User: The target is a histidine-containing phosphotransfer (HPt) domain protein from Lachnospiraceae: MSELLDKCKAYGADVTGAMERFMDDEELYEMCLEQFADDPGFAGLEKAVGEKQYKEAFEHAHALKGVAGNLGLTPLFEAVCELVEPLRAEDYSNIDAEYARIEEERERLNKLIGR

The starting binder is an antibody Fv: VH: DVQLQESGPSLVKPSQTLSLTCSVTGDSISNDFWSWIRKFPGNRLEYMGYVDHYGWAVYNPSLKSRISITRDTSKNQYYLDLNSVTTEDTATYYCANDDFDYWGQGTLVTVSA VL: DIVLTQSPATLSVTPGNSVSLSCRASQSIRRLLHWYQQKSHESPRLLIKAASTLHSGIPSRFSGSGSGTDFTLSINSVETEDFGMYFCQQNLGQIKTFGGGTKLEIK

Where does it sit?

Model: On a mostly helical surface. All structures and binding changes here come from computation, not experiment. H: and L: mark the antibody's heavy and light chains, unprefixed residues are the target's, and numbering is sequential along each chain.

H:F33 lies against H62, K65 and G66, and H:D98 pairs with K65 and R88. The light chain covers F77, E78, C81, E82, E85 and A89. This design is the current lead.

User: Is H:H53Y + H:W56F + L:Q94S a tighter or looser binder?

Model: Much looser, by prediction. In the current lead, H:H53 rests on H62, H:W56 on N70, and L:Q94 on G69 and F77, with a hydrogen bond to G69's backbone. Serine may be too short for that bond, but the mutant has no reliable pose to check.

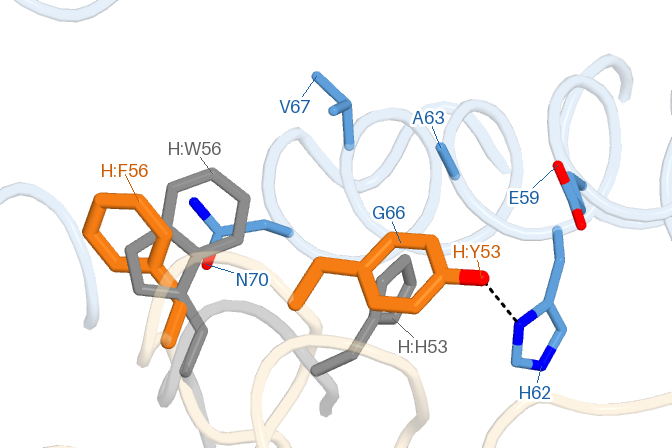
H:H53Y and H:W56F near H62 and N70, with old side chains gray, new ones orange and target residues blue. Only one of the repeated predictions is pictured each time, with dashes for its possible hydrogen bonds; the text follows the consensus of the predictions, so the two can differ.

User: Does H:Y54N + H:D98Y change the hold on the target?

Model: Yes, it is predicted to lose hold badly, with no dependable pose. H:Y54 only grazes A63 and V67, whereas H:D98 in CDR-H3 hydrogen-bonds to H62 and forms salt bridges with K65 and R88. Removing that charge seems the likelier cause.

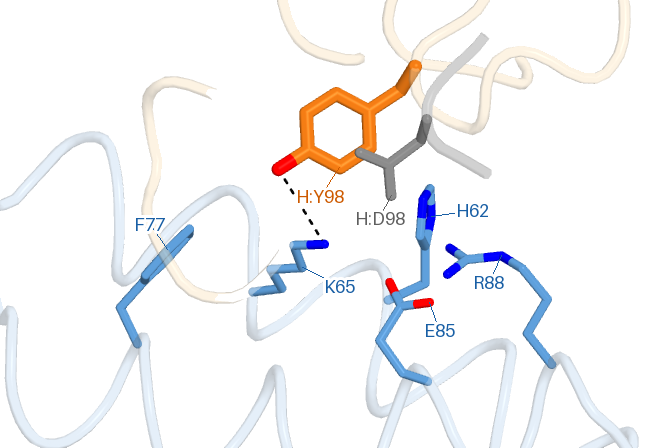
H:D98Y with H62, K65 and R88.

User: Is H:Y50W + H:D98E beneficial, detrimental or neutral?

Model: Strongly detrimental in the prediction, and the placement is uncertain. Glutamate keeps the charge but reaches farther, while tryptophan adds bulk where H:Y50 just brushes F77. Either could upset the fit.

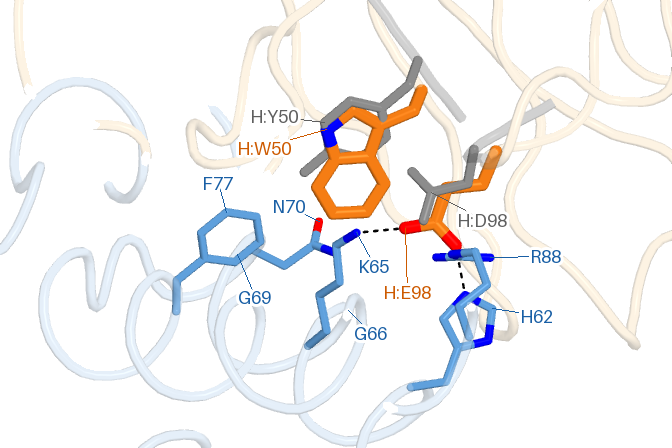
H:D98E and H:Y50W with K65, F77 and R88.

User: Tighter or looser with H:D98F + L:L92F?

Model: Far looser, as modelled, without a trustworthy pose. Phenylalanine cannot replace the aspartate's salt bridges to K65 and R88, and the other new ring enlarges L:L92, which lies against E78. Their effects cannot be separated.

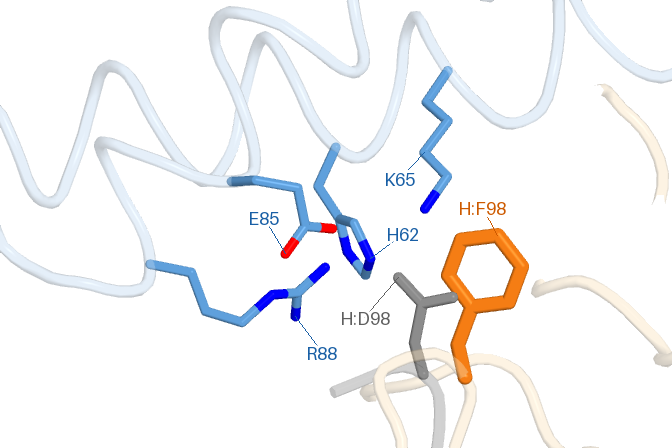
H:D98F, laid onto the earlier pose, with H62, K65 and R88.

User: Does H:F33Y + H:A57T + L:N91T hold on any differently?

Model: Yes, its predicted hold is far weaker. It adds a hydroxyl to the CDR-H1 ring beside G66, enlarges H:A57 near R21, and replaces the asparagine that hydrogen-bonds to E85. No convincing pose emerges, so the cause stays open.

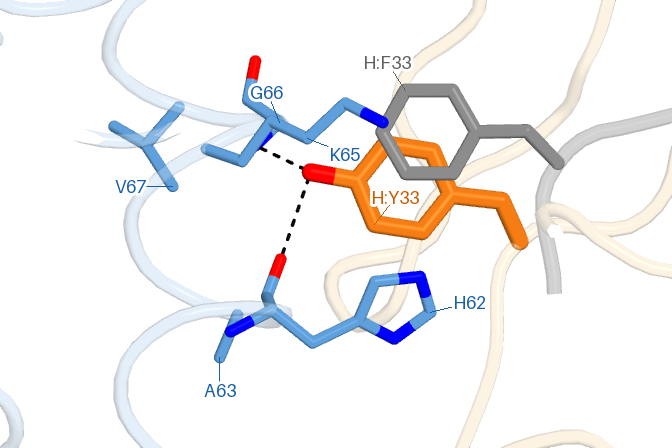
H:F33Y with H62, K65 and G66.

User: Which label fits H:Y50F + L:L32Q + L:L92F?

Model: Detrimental, computationally. L:L32 in CDR-L1 spans C81, E82 and E85; glutamine hydrogen-bonds to E85 but leaves the others. L:F92 trades E78 for a glancing touch on F77, and H:F50 makes no lasting contact.

The binder shifts, gaining contacts with D39 and C32, but H:F33 leaves H62 and K65, and H:D98 loses its K65 salt bridge. The gains apparently do not compensate.

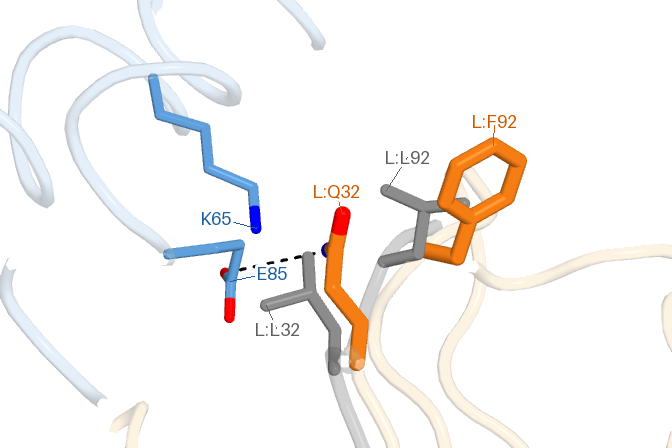
L:L32Q and L:L92F with K65 and E85, the old binder laid onto the new pose.

User: Is H:F33L + L:L32F tighter or looser?

Model: Looser, according to the prediction. H:L33 touches A63 and G66 but leaves H62 and K65, and L:F32 keeps only E85. The binder moves toward new contacts at G66 and V67, losing H:W56's contact with N70, H:K64's salt bridge to E20 and H:D98's hydrogen bond to H62. Swapping these shapes seems to unseat it.

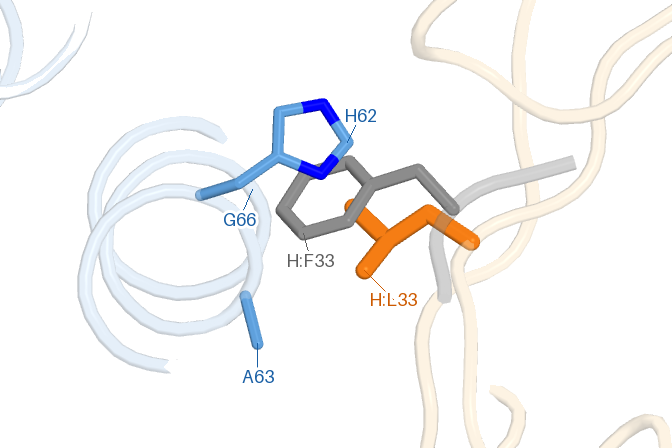
H:F33L with H62, A63 and G66, the old binder laid onto the new pose.

User: Does the hold change with H:D99K + L:R30K?

Model: Yes, it is predicted to hold on better, and becomes the current lead. H:D99 pairs with R88 but sits near the like-charged E85. Lysine instead forms a salt bridge with E59, lies along F58 and H62, and hydrogen-bonds to R88 through the backbone. H:D98 also gains a backbone bond to R88 and eases away from E85.

L:K30 preserves the arginine's salt bridge with E82. Less repulsion near E85 may help, though neither mutation is tested alone.

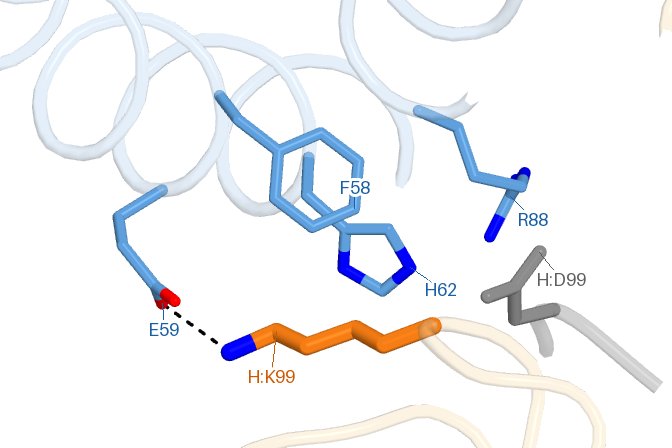
H:D99K with F58, E59, H62 and R88, the old binder laid onto the new pose.

User: Beneficial, detrimental or neutral for H:F33V + H:D98N?

Model: Severely detrimental, as computed, with no reliable placement. Valine offers much less surface than the ring covering H62, K65 and G66. Asparagine has aspartate's shape but lacks its charge for K65 and R88. Both losses could matter.

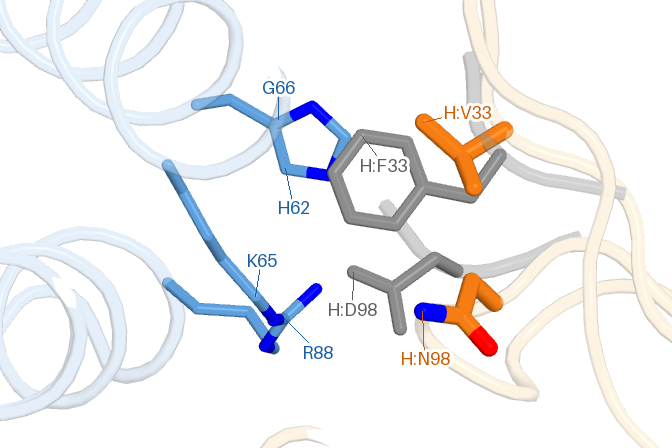
H:F33V and H:D98N, laid onto the earlier pose, with H62, K65, G66 and R88.

User: Does H:K99G + L:G93S bind more tightly or more loosely?

Model: More tightly, by prediction, so this is now the current lead. The contacts do not explain it. Glycine gives up the lysine's E59 salt bridge and packing, and only skims R88. H:D98 loses its backbone bond to R88 and nears E85 again, and L:K30 stops packing against E82. L:S93, like the glycine before it, hardly meets F77.

The lysine's contacts thus look dispensable. Perhaps the earlier gain came from removing H:D99, and glycine lets CDR-H3 settle more comfortably.

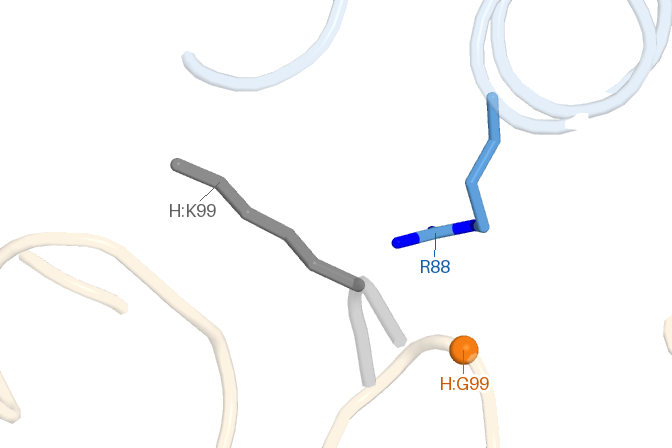
H:K99G with R88, the old binder laid onto the new pose.

User: Does H:D52Y + L:N91S alter the hold?

Model: Not really; predicted binding is about the same, and the current lead stays. H:Y52 settles onto G66, which the aspartate only grazes, while L:S91 touches E85 without the asparagine's hydrogen bond. H:D32 gains a hydrogen bond to H62, and L:R31 to the target's S93. Gains and losses may cancel.

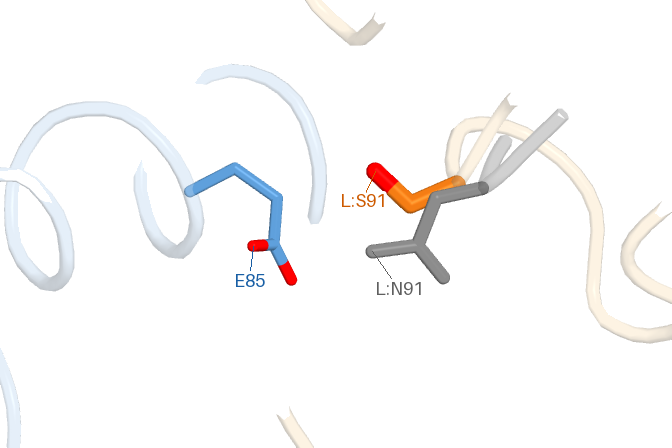
L:N91S with E85.

User: How would you label H:F33Y + L:T53V?

Model: Detrimental, in the prediction. Tyrosine keeps the ring's contacts and adds hydrogen bonds to the backbone of H62 and G66, while valine rests on A89 just as threonine does. The contacts show no clear cause, though burying a hydroxyl can cost more in lost water interactions than its new bonds repay.

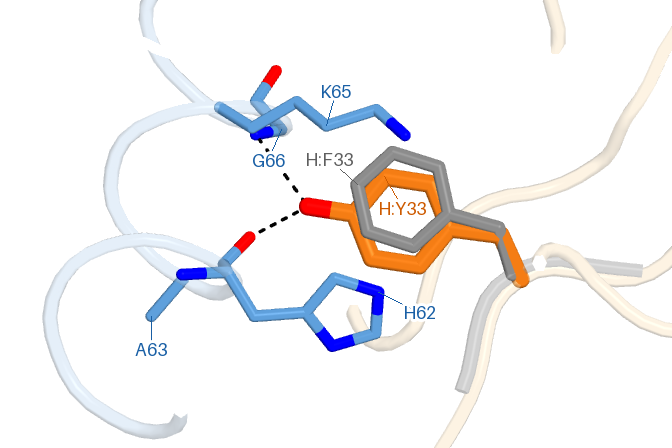
H:F33Y with H62, A63, K65 and G66.

User: Is H:D98E + L:T53Y tighter or looser?

Model: It is computed to be much looser. Yet glutamate keeps the bonds to H62, K65 and R88 and adds packing against them, and L:Y53 keeps A89 while hydrogen-bonding to D91. The contacts alone cannot account for this. Since the other H:D98E mutant also fares badly, the extra length may strain a snug site.

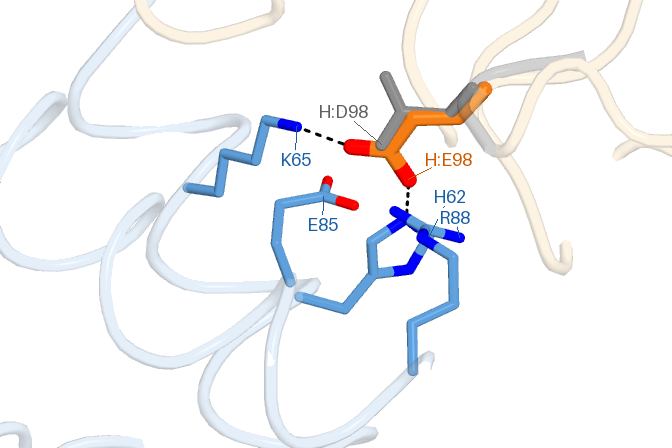
H:D98E with H62, K65, E85 and R88.

User: Does H:N31E + L:S93I hold on differently?

Model: Yes, it is expected to lose hold. H:E31 brushes H62 as the asparagine does, and L:I93 grazes E78 as well as F77. These faint contacts explain little; the added charge and hydrophobic bulk may carry a cost without finding good partners.

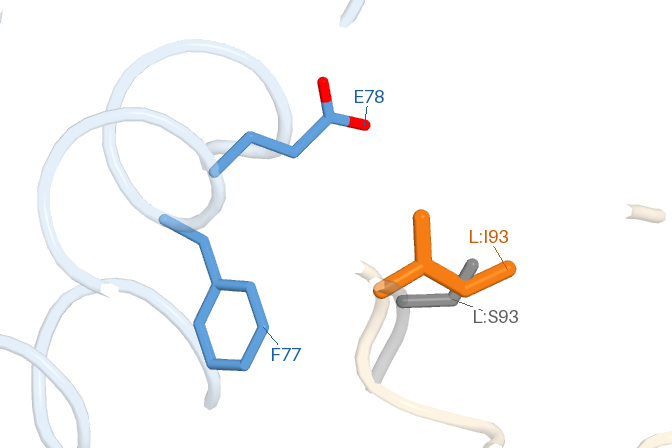
L:S93I with F77 and E78.

User: What label does H:F33I + L:L92N get?

Model: Highly detrimental, as modelled. Isoleucine retains H62 but loses K65 and G66, and asparagine only skims F77 and E78, where leucine sits firmly on E78. Both chains lose packing, which plausibly explains the drop.

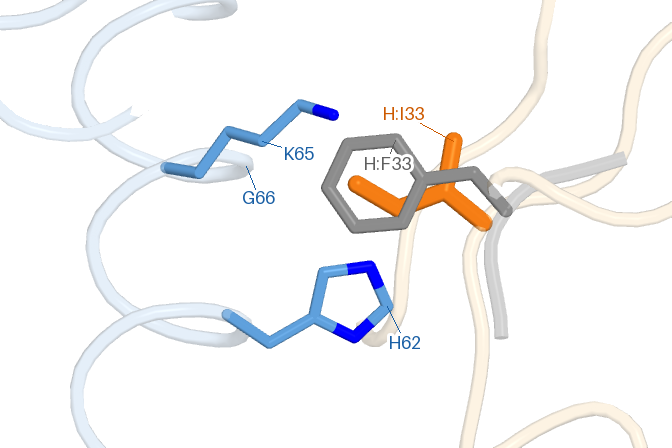
H:F33I with H62, K65 and G66.

User: Tighter or looser for H:F33W + L:L32Y?

Model: Far looser in the prediction, with no credible pose. Both mutations enlarge side chains already against target helices, one at H62, K65 and G66, the other at C81, E82 and E85. Crowding is a reasonable guess.

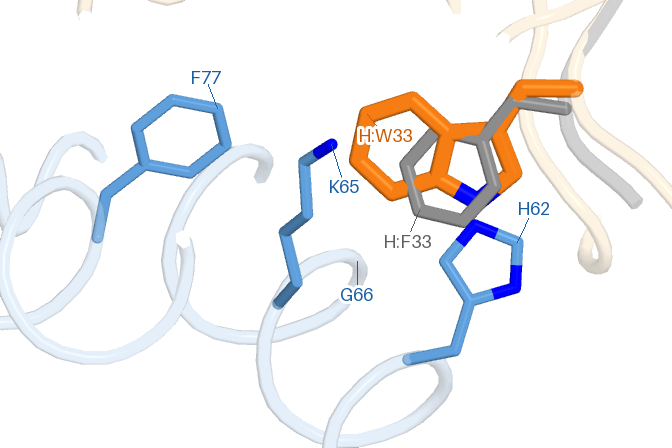
H:F33W with H62, K65, G66 and F77.

User: Does H:S30T + H:Y54K + L:N91S change the hold?

Model: Yes, its predicted hold improves, making it the current lead. Neither residue at H:30 makes lasting contact, and H:K54 grazes only V67, where tyrosine also grazes A63. L:S91 again trades the E85 hydrogen bond for packing, and L:K30 packs against E82 again.

Those light-chain changes also appear in the neutral H:D52Y + L:N91S mutant, so they are no sure explanation. Lysine may suit this acidic target, but it forms no salt bridge.

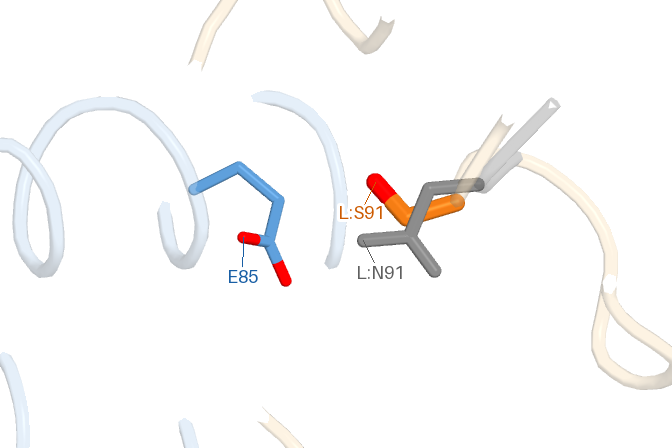
L:N91S with E85.

User: And the label for H:D32E + H:F33H + H:V58I?

Model: Strongly detrimental, by computation. H:E32 gains a salt bridge to R88, where aspartate merely brushes H62, and H:I58 keeps valine's contact with R21. But the smaller, more polar H:H33 retains only H62. Losing K65 and G66 probably outweighs the new salt bridge.

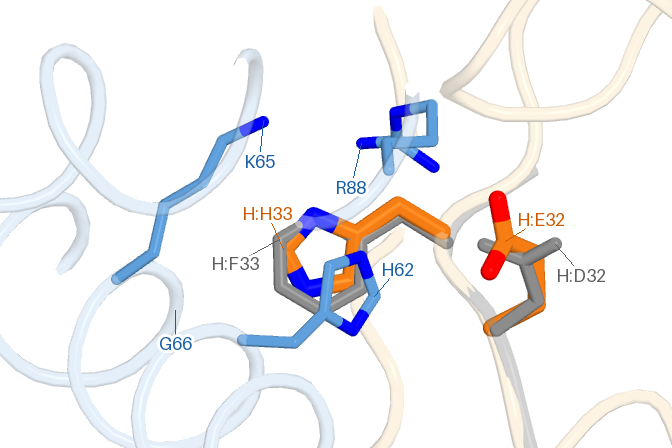
H:F33H and H:D32E with H62, K65, G66 and R88.

User: Which design comes out best overall?

Model: The current lead, with a confidently modelled interface and far better predicted binding than the start: VH: DVQLQESGPSLVKPSQTLSLTCSVTGDSITNDFWSWIRKFPGNRLEYMGYVDHKGWAVYNPSLKSRISITRDTSKNQYYLDLNSVTTEDTATYYCANDGFDYWGQGTLVTVSA VL: DIVLTQSPATLSVTPGNSVSLSCRASQSIKRLLHWYQQKSHESPRLLIKAASTLHSGIPSRFSGSGSGTDFTLSINSVETEDFGMYFCQQSLSQIKTFGGGTKLEIK

It carries H:S30T + H:Y54K + H:D99G + L:R30K + L:N91S + L:G93S.

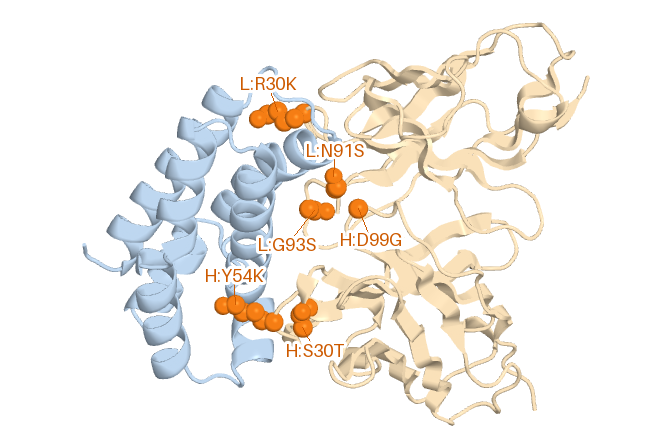
The final complex, target pale blue and binder pale orange, with side chains that differ from the start as orange spheres.

User: What does this target want from a binder?

Model: The predictions favor phenylalanine at H:33, lying across H62, K65 and G66, and a short acid, aspartate, at H:98 to engage H62, K65 and R88. Every mutant altering either fares worse, though always alongside other mutations.

On the light chain, they favor keeping leucine at L:32 against C81, E82 and E85, and at L:92 against E78. Positive side chains suit the nearby acids: L:K30 pairs with E82, and L:R31, in the final model, with D91 and E98. L:Q94 at G69, H:W56 at N70 and L:T53 at A89 support the edges.

The predicted gains come from designs that keep this core and change its surroundings, including glycine at H:99 and serine at L:91. Avoid resizing the core side chains, neutralizing H:D98, or accepting a new hydrogen bond or salt bridge at the expense of close packing.